The target is a bacterial polymer-forming cytoskeletal protein, with this sequence: MEGTIQTSQDLSIEKTGTVKADIKAASVTVSGALVGNVDSKGVVSITKTGRMVGDVKASRIIIQSGAQYKGSVITNASSAGKKSQQISRKPASVSKTKR

The starting antibody Fv, numbered sequentially along each chain, is: VH: QVQLQQSGPGLVKPSGTLSLTCAVSGASIYSGYRNSWVRQSPGRGLEWIGGINIEGPTYYSPSLKSRVTMSVDQPKNQFSLHLTSVTAADTAVYYCARMNYISSYWGQGTLVTVSS VL: DIQLTQSPSSLSVSVGDRVTITCRASQAAFLALAWYQQKPGKAPKLLLYAVDTLDSGVPSRFSGSGSGTDFTLTISSLQPEDFATYYCQHTDGVRFFGGGTKVEIK

Structure prediction before any mutation:
């Protein structure tokens, strides 16, 4: 089992806090350090002291000036509309364009 | 327990397509993990090929991206690698792996030899 | 993309030695750096993630440190089961591995 924090409530990581886990929560505020993915029903906010490495699934992400963030953001609230039962992906070739 | 079981042919003809499949048990492939492929030529280091995240971006090794296709079969809980136009240089042990920022799970490895 | 340079490429050491392996990133890697151990014929095993956090079941003689572009794996007192090849990996975007460091018995 992976390290996972799961709550129905809002989660806040204080300036002095460090969390290295995947998070599922109603909302997440990062003022300290976070390494891990976030699945939030609402907002993910990285404050000016926040440092985060992780992929974010949320309705909105707010990154304040001074925050450090590395990772991918997925803001679609419904995964069913994005998914098929089989997905195939191919990168653009150099001869076509870099897209 | 999460387990990754690889399958696919161990011998591929030059100019052909290398195709491997990774079956996942104990977890859904629909998650925050990058369903990834890594290879290792005999006596060499690890080379990351690419990773597909169902809900996020897909990343490819720049040196291989013109020849790589990756796919996910969600009903079968499997993900696959296709590498086209293979040469002897593509002979390697191929690993599937499910990776995020705090964990990884690996398949057993498959030696694929490119030879007539 | 972030490329990783490991040094040394190999070490010849004895049981009980302190082992230090370095990994230099072409750009700041932040907290997105992991270390793997690989033994012959086996898949790589995650040792550390997020620079300095031990994966479950990894002995405390392993430690990680570093920031910015310079990272270090340390084995405080080498044990017989620690003879292996060690790799650093950037864990965001394109997940390049370092070239590896083979730790061999002297």

All structures and outcomes here are computed predictions, untested by experiment.

The first variant carries VH S104D, in CDR-H3. Here the substitution keeps predicted binding steady. Neither serine nor aspartate makes a lasting contact with the target, so the new charge has no evident partner. The pose shifts and VH I52, N53 and I54 let go of target R89, at no apparent net cost. The starting design stays in place.

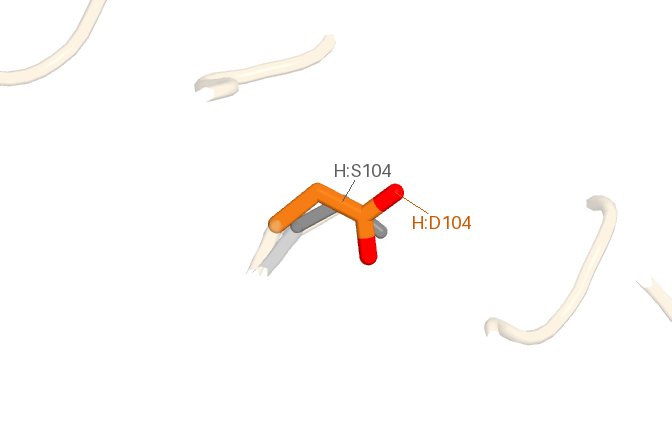
VH S104D, with the old binder laid onto the new pose, the old side chain gray and the new one orange; target residues, blue in the close-ups, are too distant to be drawn here. In every panel, a dashed line is a polar contact in that particular model; the description keeps to bonds found in a majority of the models.

VL G93V, in CDR-L3, leaves the binder's modelled hold on the target tighter than at the start. Glycine has no stable contact, whereas valine rests against target G71 and S72, where a loop meets a strand. A small branched side chain plausibly fills empty space over these small residues. As the pose shifts, VL A32 also reaches target V53 and VL D92 forms a salt bridge with target K70, while VH I52, N53 and I54 again release target R89. This becomes the best design so far.

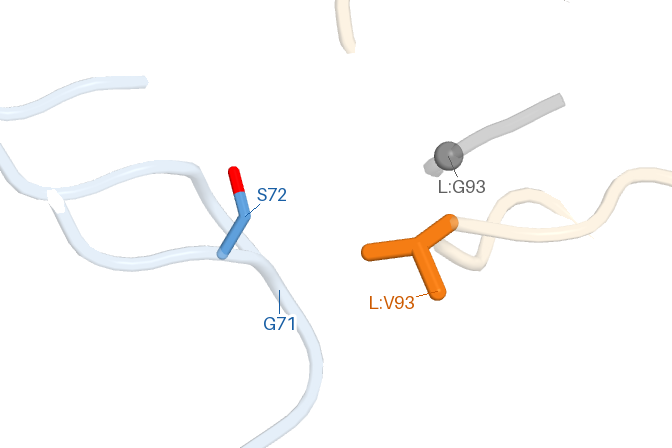
VL G93V, with target G71 and S72.

Think of VH Y101W, in CDR-H3, as a large downgrade to predicted binding. Tyrosine lies across target V53, G54 and D55 and hydrogen bonds to D55. Tryptophan keeps that packing and reaches target G71, but bonds to target N37 instead, and the pose shifts. The likely costs are the lost D55 bond and the need to accommodate a larger ring. Tyrosine stays.

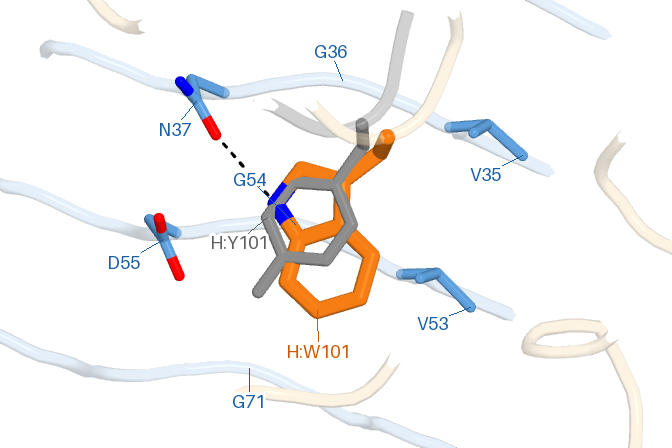
VH Y101W, with target residues including N37, V53, G54, D55 and G71.

A quick pass on VL A32F, in CDR-L1: it seems to hurt predicted binding badly. Alanine sits against target V53, but with phenylalanine the binder has no reliable placement, so there are no new contacts to interpret. The space may simply be too small for a ring. Alanine is kept.

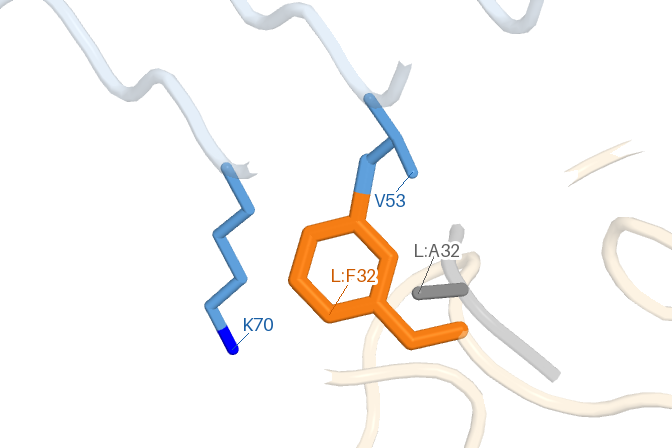
VL A32F, with target V53 and K70.

VH Y59M, in CDR-H2, is strongly unfavorable for computed binding. Tyrosine leans on target S72, whereas methionine finds no consistent partner, and the pose shifts. A flexible chain appears to be a poor replacement for a flat, hydroxyl-bearing ring against this strand. The substitution is dropped.

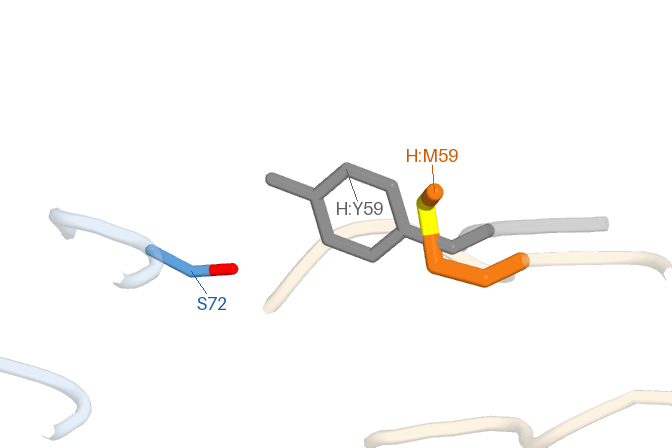
VH Y59M, with target S72.

The next variant carries VL Y49I, in the framework. Here the substitution sharply lowers predicted binding. Tyrosine only grazes target E2 and K20. Isoleucine packs against target K20 and V35, but in a different pose, so these contacts are not simple additions to the old interface. The tyrosine may help set the binder's orientation, though the contacts alone do not explain the loss. It is retained.

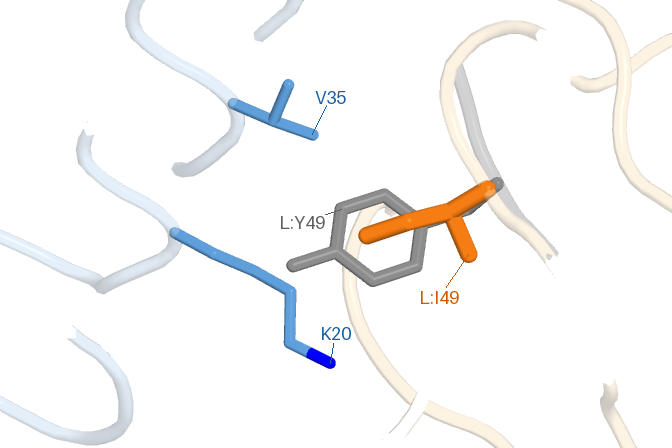
VL Y49I, with the old binder laid onto the new pose, beside target K20 and V35.

VH E55I, in CDR-H2, leaves the modelled hold looser than in the best design so far. Glutamate's salt bridge with target K57 gives way to hydrophobic contact with target I74, and the pose shifts. The charge pair appears to be worth more than the packing available from this position, and glutamate stays.

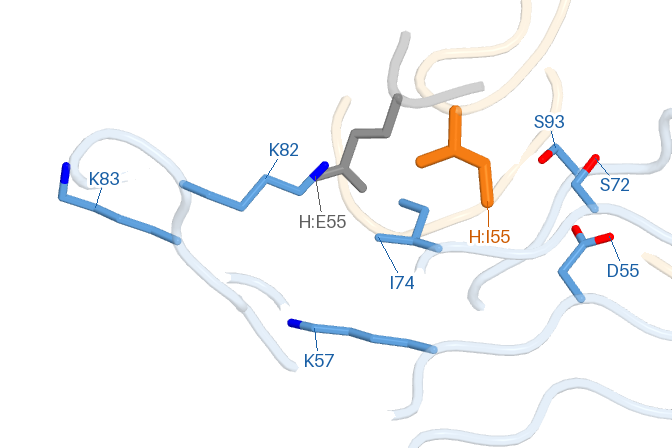
VH E55I, with target residues including K57 and I74.

Think of VL T91V, in CDR-L3, as an upgrade to predicted binding. Threonine and valine both only brush target V53, so direct contact does not explain the gain. Swapping a hydroxyl for a methyl may change how the loop settles. In the shifted pose VL H90 packs against target K70, while VL D92 loses its salt bridge to that lysine, VH P57 leaves target S72 and VH Y30 leaves target K82. The substitution joins VL G93V in the best design so far.

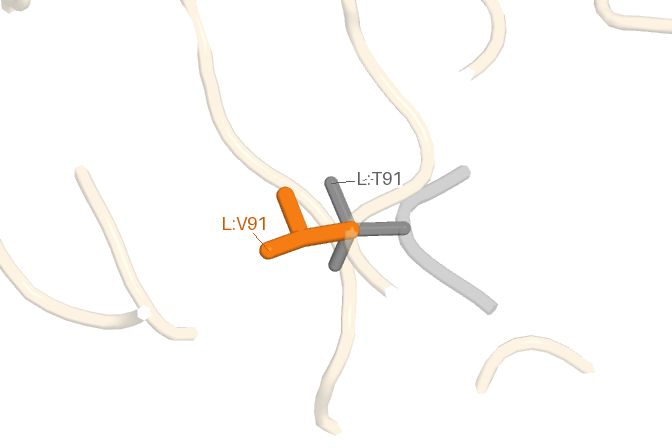
VL T91V, with no target residue near enough to be drawn.

A quick pass on VL V93Y, in CDR-L3: it seems to do heavy damage to predicted binding. Valine covers target G71 and S72, but the larger tyrosine merely skims S72. The pose shifts, taking VH Y59 off target S72 and VL F30 off target Q68 and K70. VH I102 gains contact with target D22 and the salt bridge from VL D92 to target K70 returns, without making up the loss. The ring is probably too bulky to sit where valine does, and valine is kept.

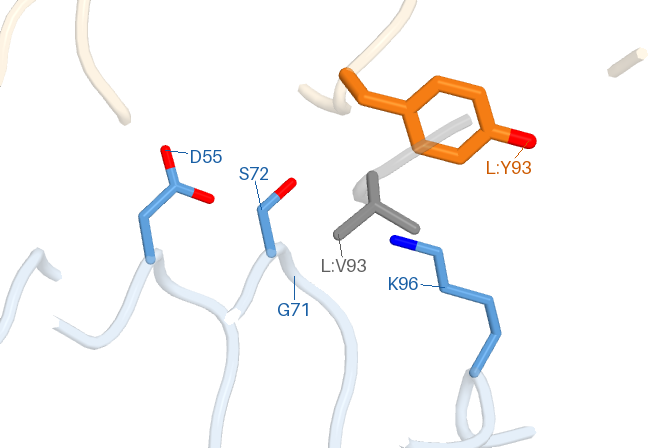
VL V93Y, with target D55, G71, S72 and K96.

VH Y101S, in CDR-H3, is unfavorable for computed binding. Serine still touches target V53 and hydrogen bonds to the backbone of target G36 and V53, but gives up tyrosine's packing against target G54 and D55 and its bond to D55. Elsewhere, VL A28 gains a backbone hydrogen bond to target K70 and VL A50 loses its own to target K20. Both serine and tryptophan forfeit the D55 bond, which suggests that tyrosine's reach and hydroxyl matter together. Tyrosine remains.

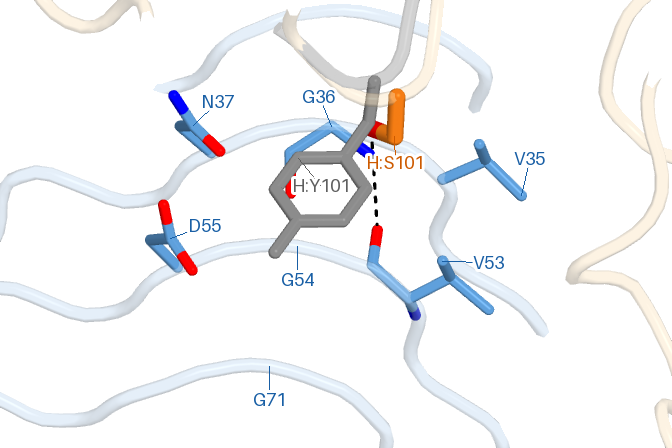
VH Y101S, with target residues including G36, V53, G54 and D55.

The next variant carries VH G56F, in CDR-H2. Here the substitution raises predicted binding. Glycine scarcely reaches target I74, whereas phenylalanine spreads over target D55 and V56 on one strand and S72, V73 and I74 on another. The ring probably helps by burying surface that glycine leaves open. The hydrogen bond to target S72 also passes from VH R34 to VH Y59. The substitution is carried forward with both VL valines.

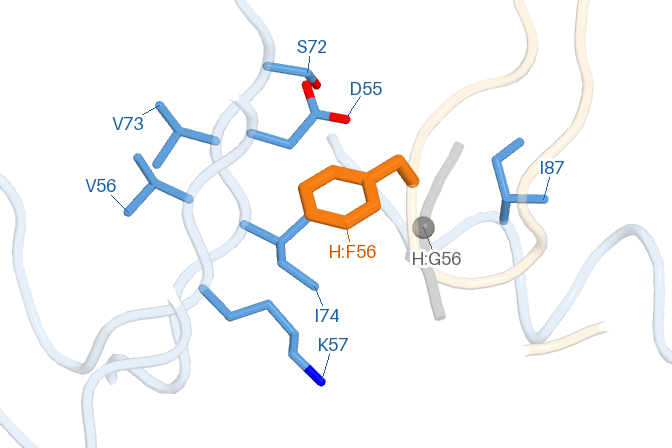
VH G56F, with target residues including D55, V56, S72, V73 and I74.

VH N53E, in CDR-H2, leaves the modelled hold about as it is in the best design so far. Asparagine has no lasting target contact, and glutamate brings a negative charge near target D55. Repulsion might be expected, yet no clear penalty appears, perhaps because the side chain can turn toward solvent. The substitution is not adopted.

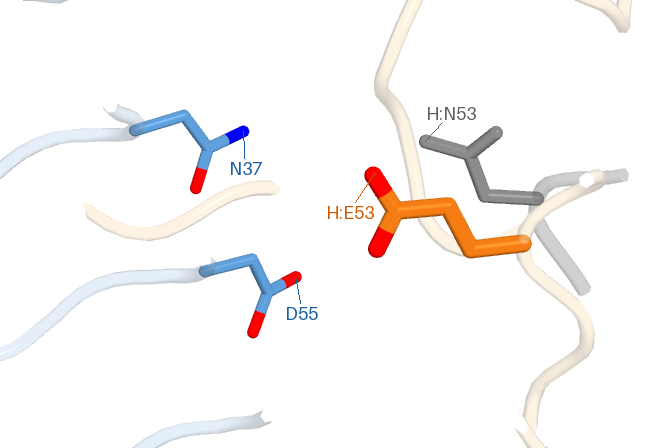
VH N53E, with target N37 and D55.

Think of VH I54V, also in CDR-H2, as neutral for predicted binding. Neither side chain engages the target consistently, so shortening it by a carbon presumably removes nothing the interface uses. Isoleucine stays.

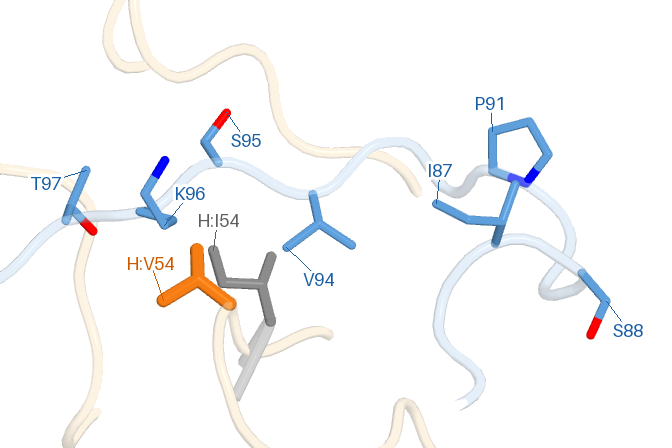
VH I54V, with target residues including I87, S88 and P91.

A quick pass on VL V93G, which restores the starting residue in CDR-L3: it seems to hurt predicted binding severely. Packing against target G71 and S72 disappears. VH Y59 also stops packing against target S72, VL H90 stops packing against target K70, and VL D92 loses its hydrogen bond to the backbone of target G71, although VH R34 regains its bond to target S72. Valine appears to support the surrounding contacts as well as making its own, and it is retained.

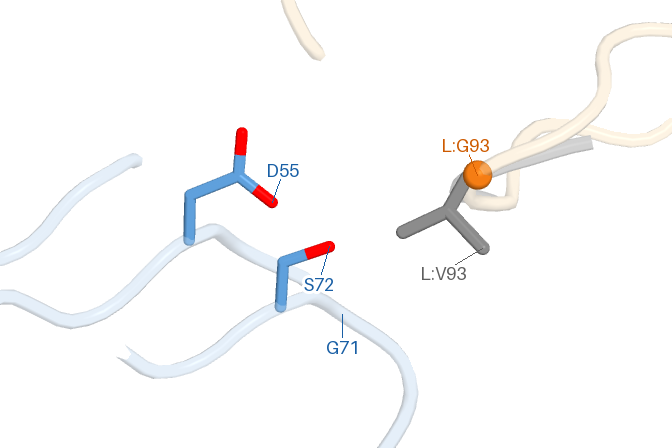
VL V93G, with target D55, G71 and S72.

VL F30L, in CDR-L1, is about neutral for computed binding. Leucine covers the same target residues as phenylalanine: R51, V53, Q68, Y69 and K70. VL L31 gains contact with target V53, while VL A32 and H90 lose theirs with target K70. This patch seems to need hydrophobic bulk more than an aromatic ring as such. With no clear gain, phenylalanine stays.

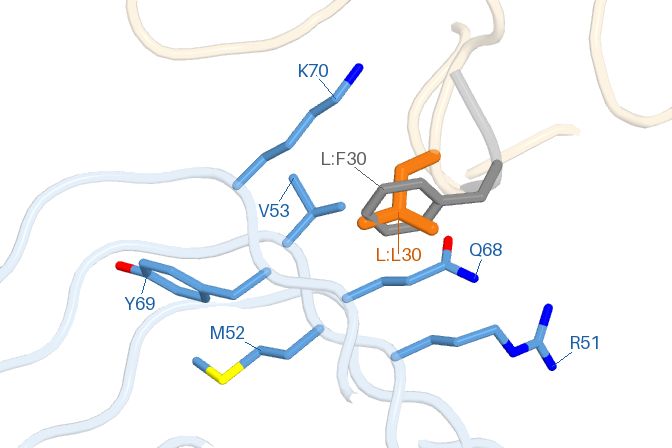
VL F30L, with target R51, M52, V53, Q68, Y69 and K70.

The next variant carries VH I54M, in CDR-H2. Here the substitution keeps predicted binding steady. Methionine, like isoleucine and valine, makes no stable target contact, which suggests that the position tolerates varied hydrophobic side chains. The substitution is not taken up.

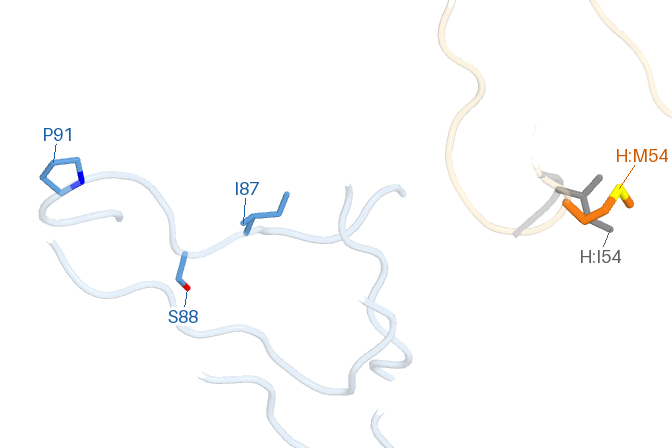
VH I54M, with target I87, S88 and P91.

The best design overall combines VH G56F, VL T91V and VL G93V. It is predicted to bind far better than the start, and its interface is modelled with confidence. Its sequence is: VH: QVQLQQSGPGLVKPSGTLSLTCAVSGASIYSGYRNSWVRQSPGRGLEWIGGINIEFPTYYSPSLKSRVTMSVDQPKNQFSLHLTSVTAADTAVYYCARMNYISSYWGQGTLVTVSS VL: DIQLTQSPSSLSVSVGDRVTITCRASQAAFLALAWYQQKPGKAPKLLLYAVDTLDSGVPSRFSGSGSGTDFTLTISSLQPEDFATYYCQHVDVVRFFGGGTKVEIK

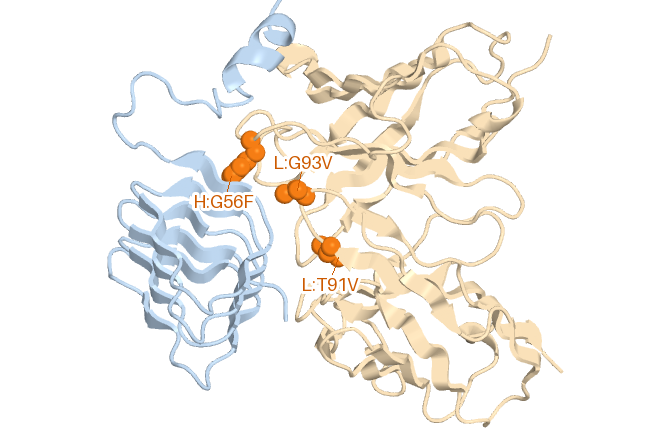
The whole final complex, with the target pale blue, the binder pale orange and the side chains of VH G56F, VL T91V and VL G93V as orange spheres.

The predictions favor a binder that covers target V53 to K57 and Q68 to I74 with closely fitted side chains. In VH, that means phenylalanine at 56 to span the strands, tyrosine at 59 against target S72, tyrosine at 101 to pack and bond with target D55, and glutamate at 55 to pair with target K57. In VL, they favor valine at 93 over target G71 and S72, a small residue at 32, and phenylalanine or leucine at 30. VL V91 and Y49 are also preferred, for reasons their contacts leave unclear.

Other contacts in the final model are untested by substitution. VH R34 pairs with target D55 and VL D52 with target K20, VH N100 hydrogen bonds to target D22, and VH I102 joins VL L31 and A50 around target V35.

The predictions argue against large rings at VL 32 or 93, glycine at VL 93, replacing the tyrosines at VH 59, VH 101 or VL 49, and trading the VH E55 salt bridge for hydrophobic contact. The substitutions tried at VH 53, 54 and 104 offer no clear benefit. Added bulk is favored where a glycine leaves nearby target surface uncovered, provided the new side chain fits the space.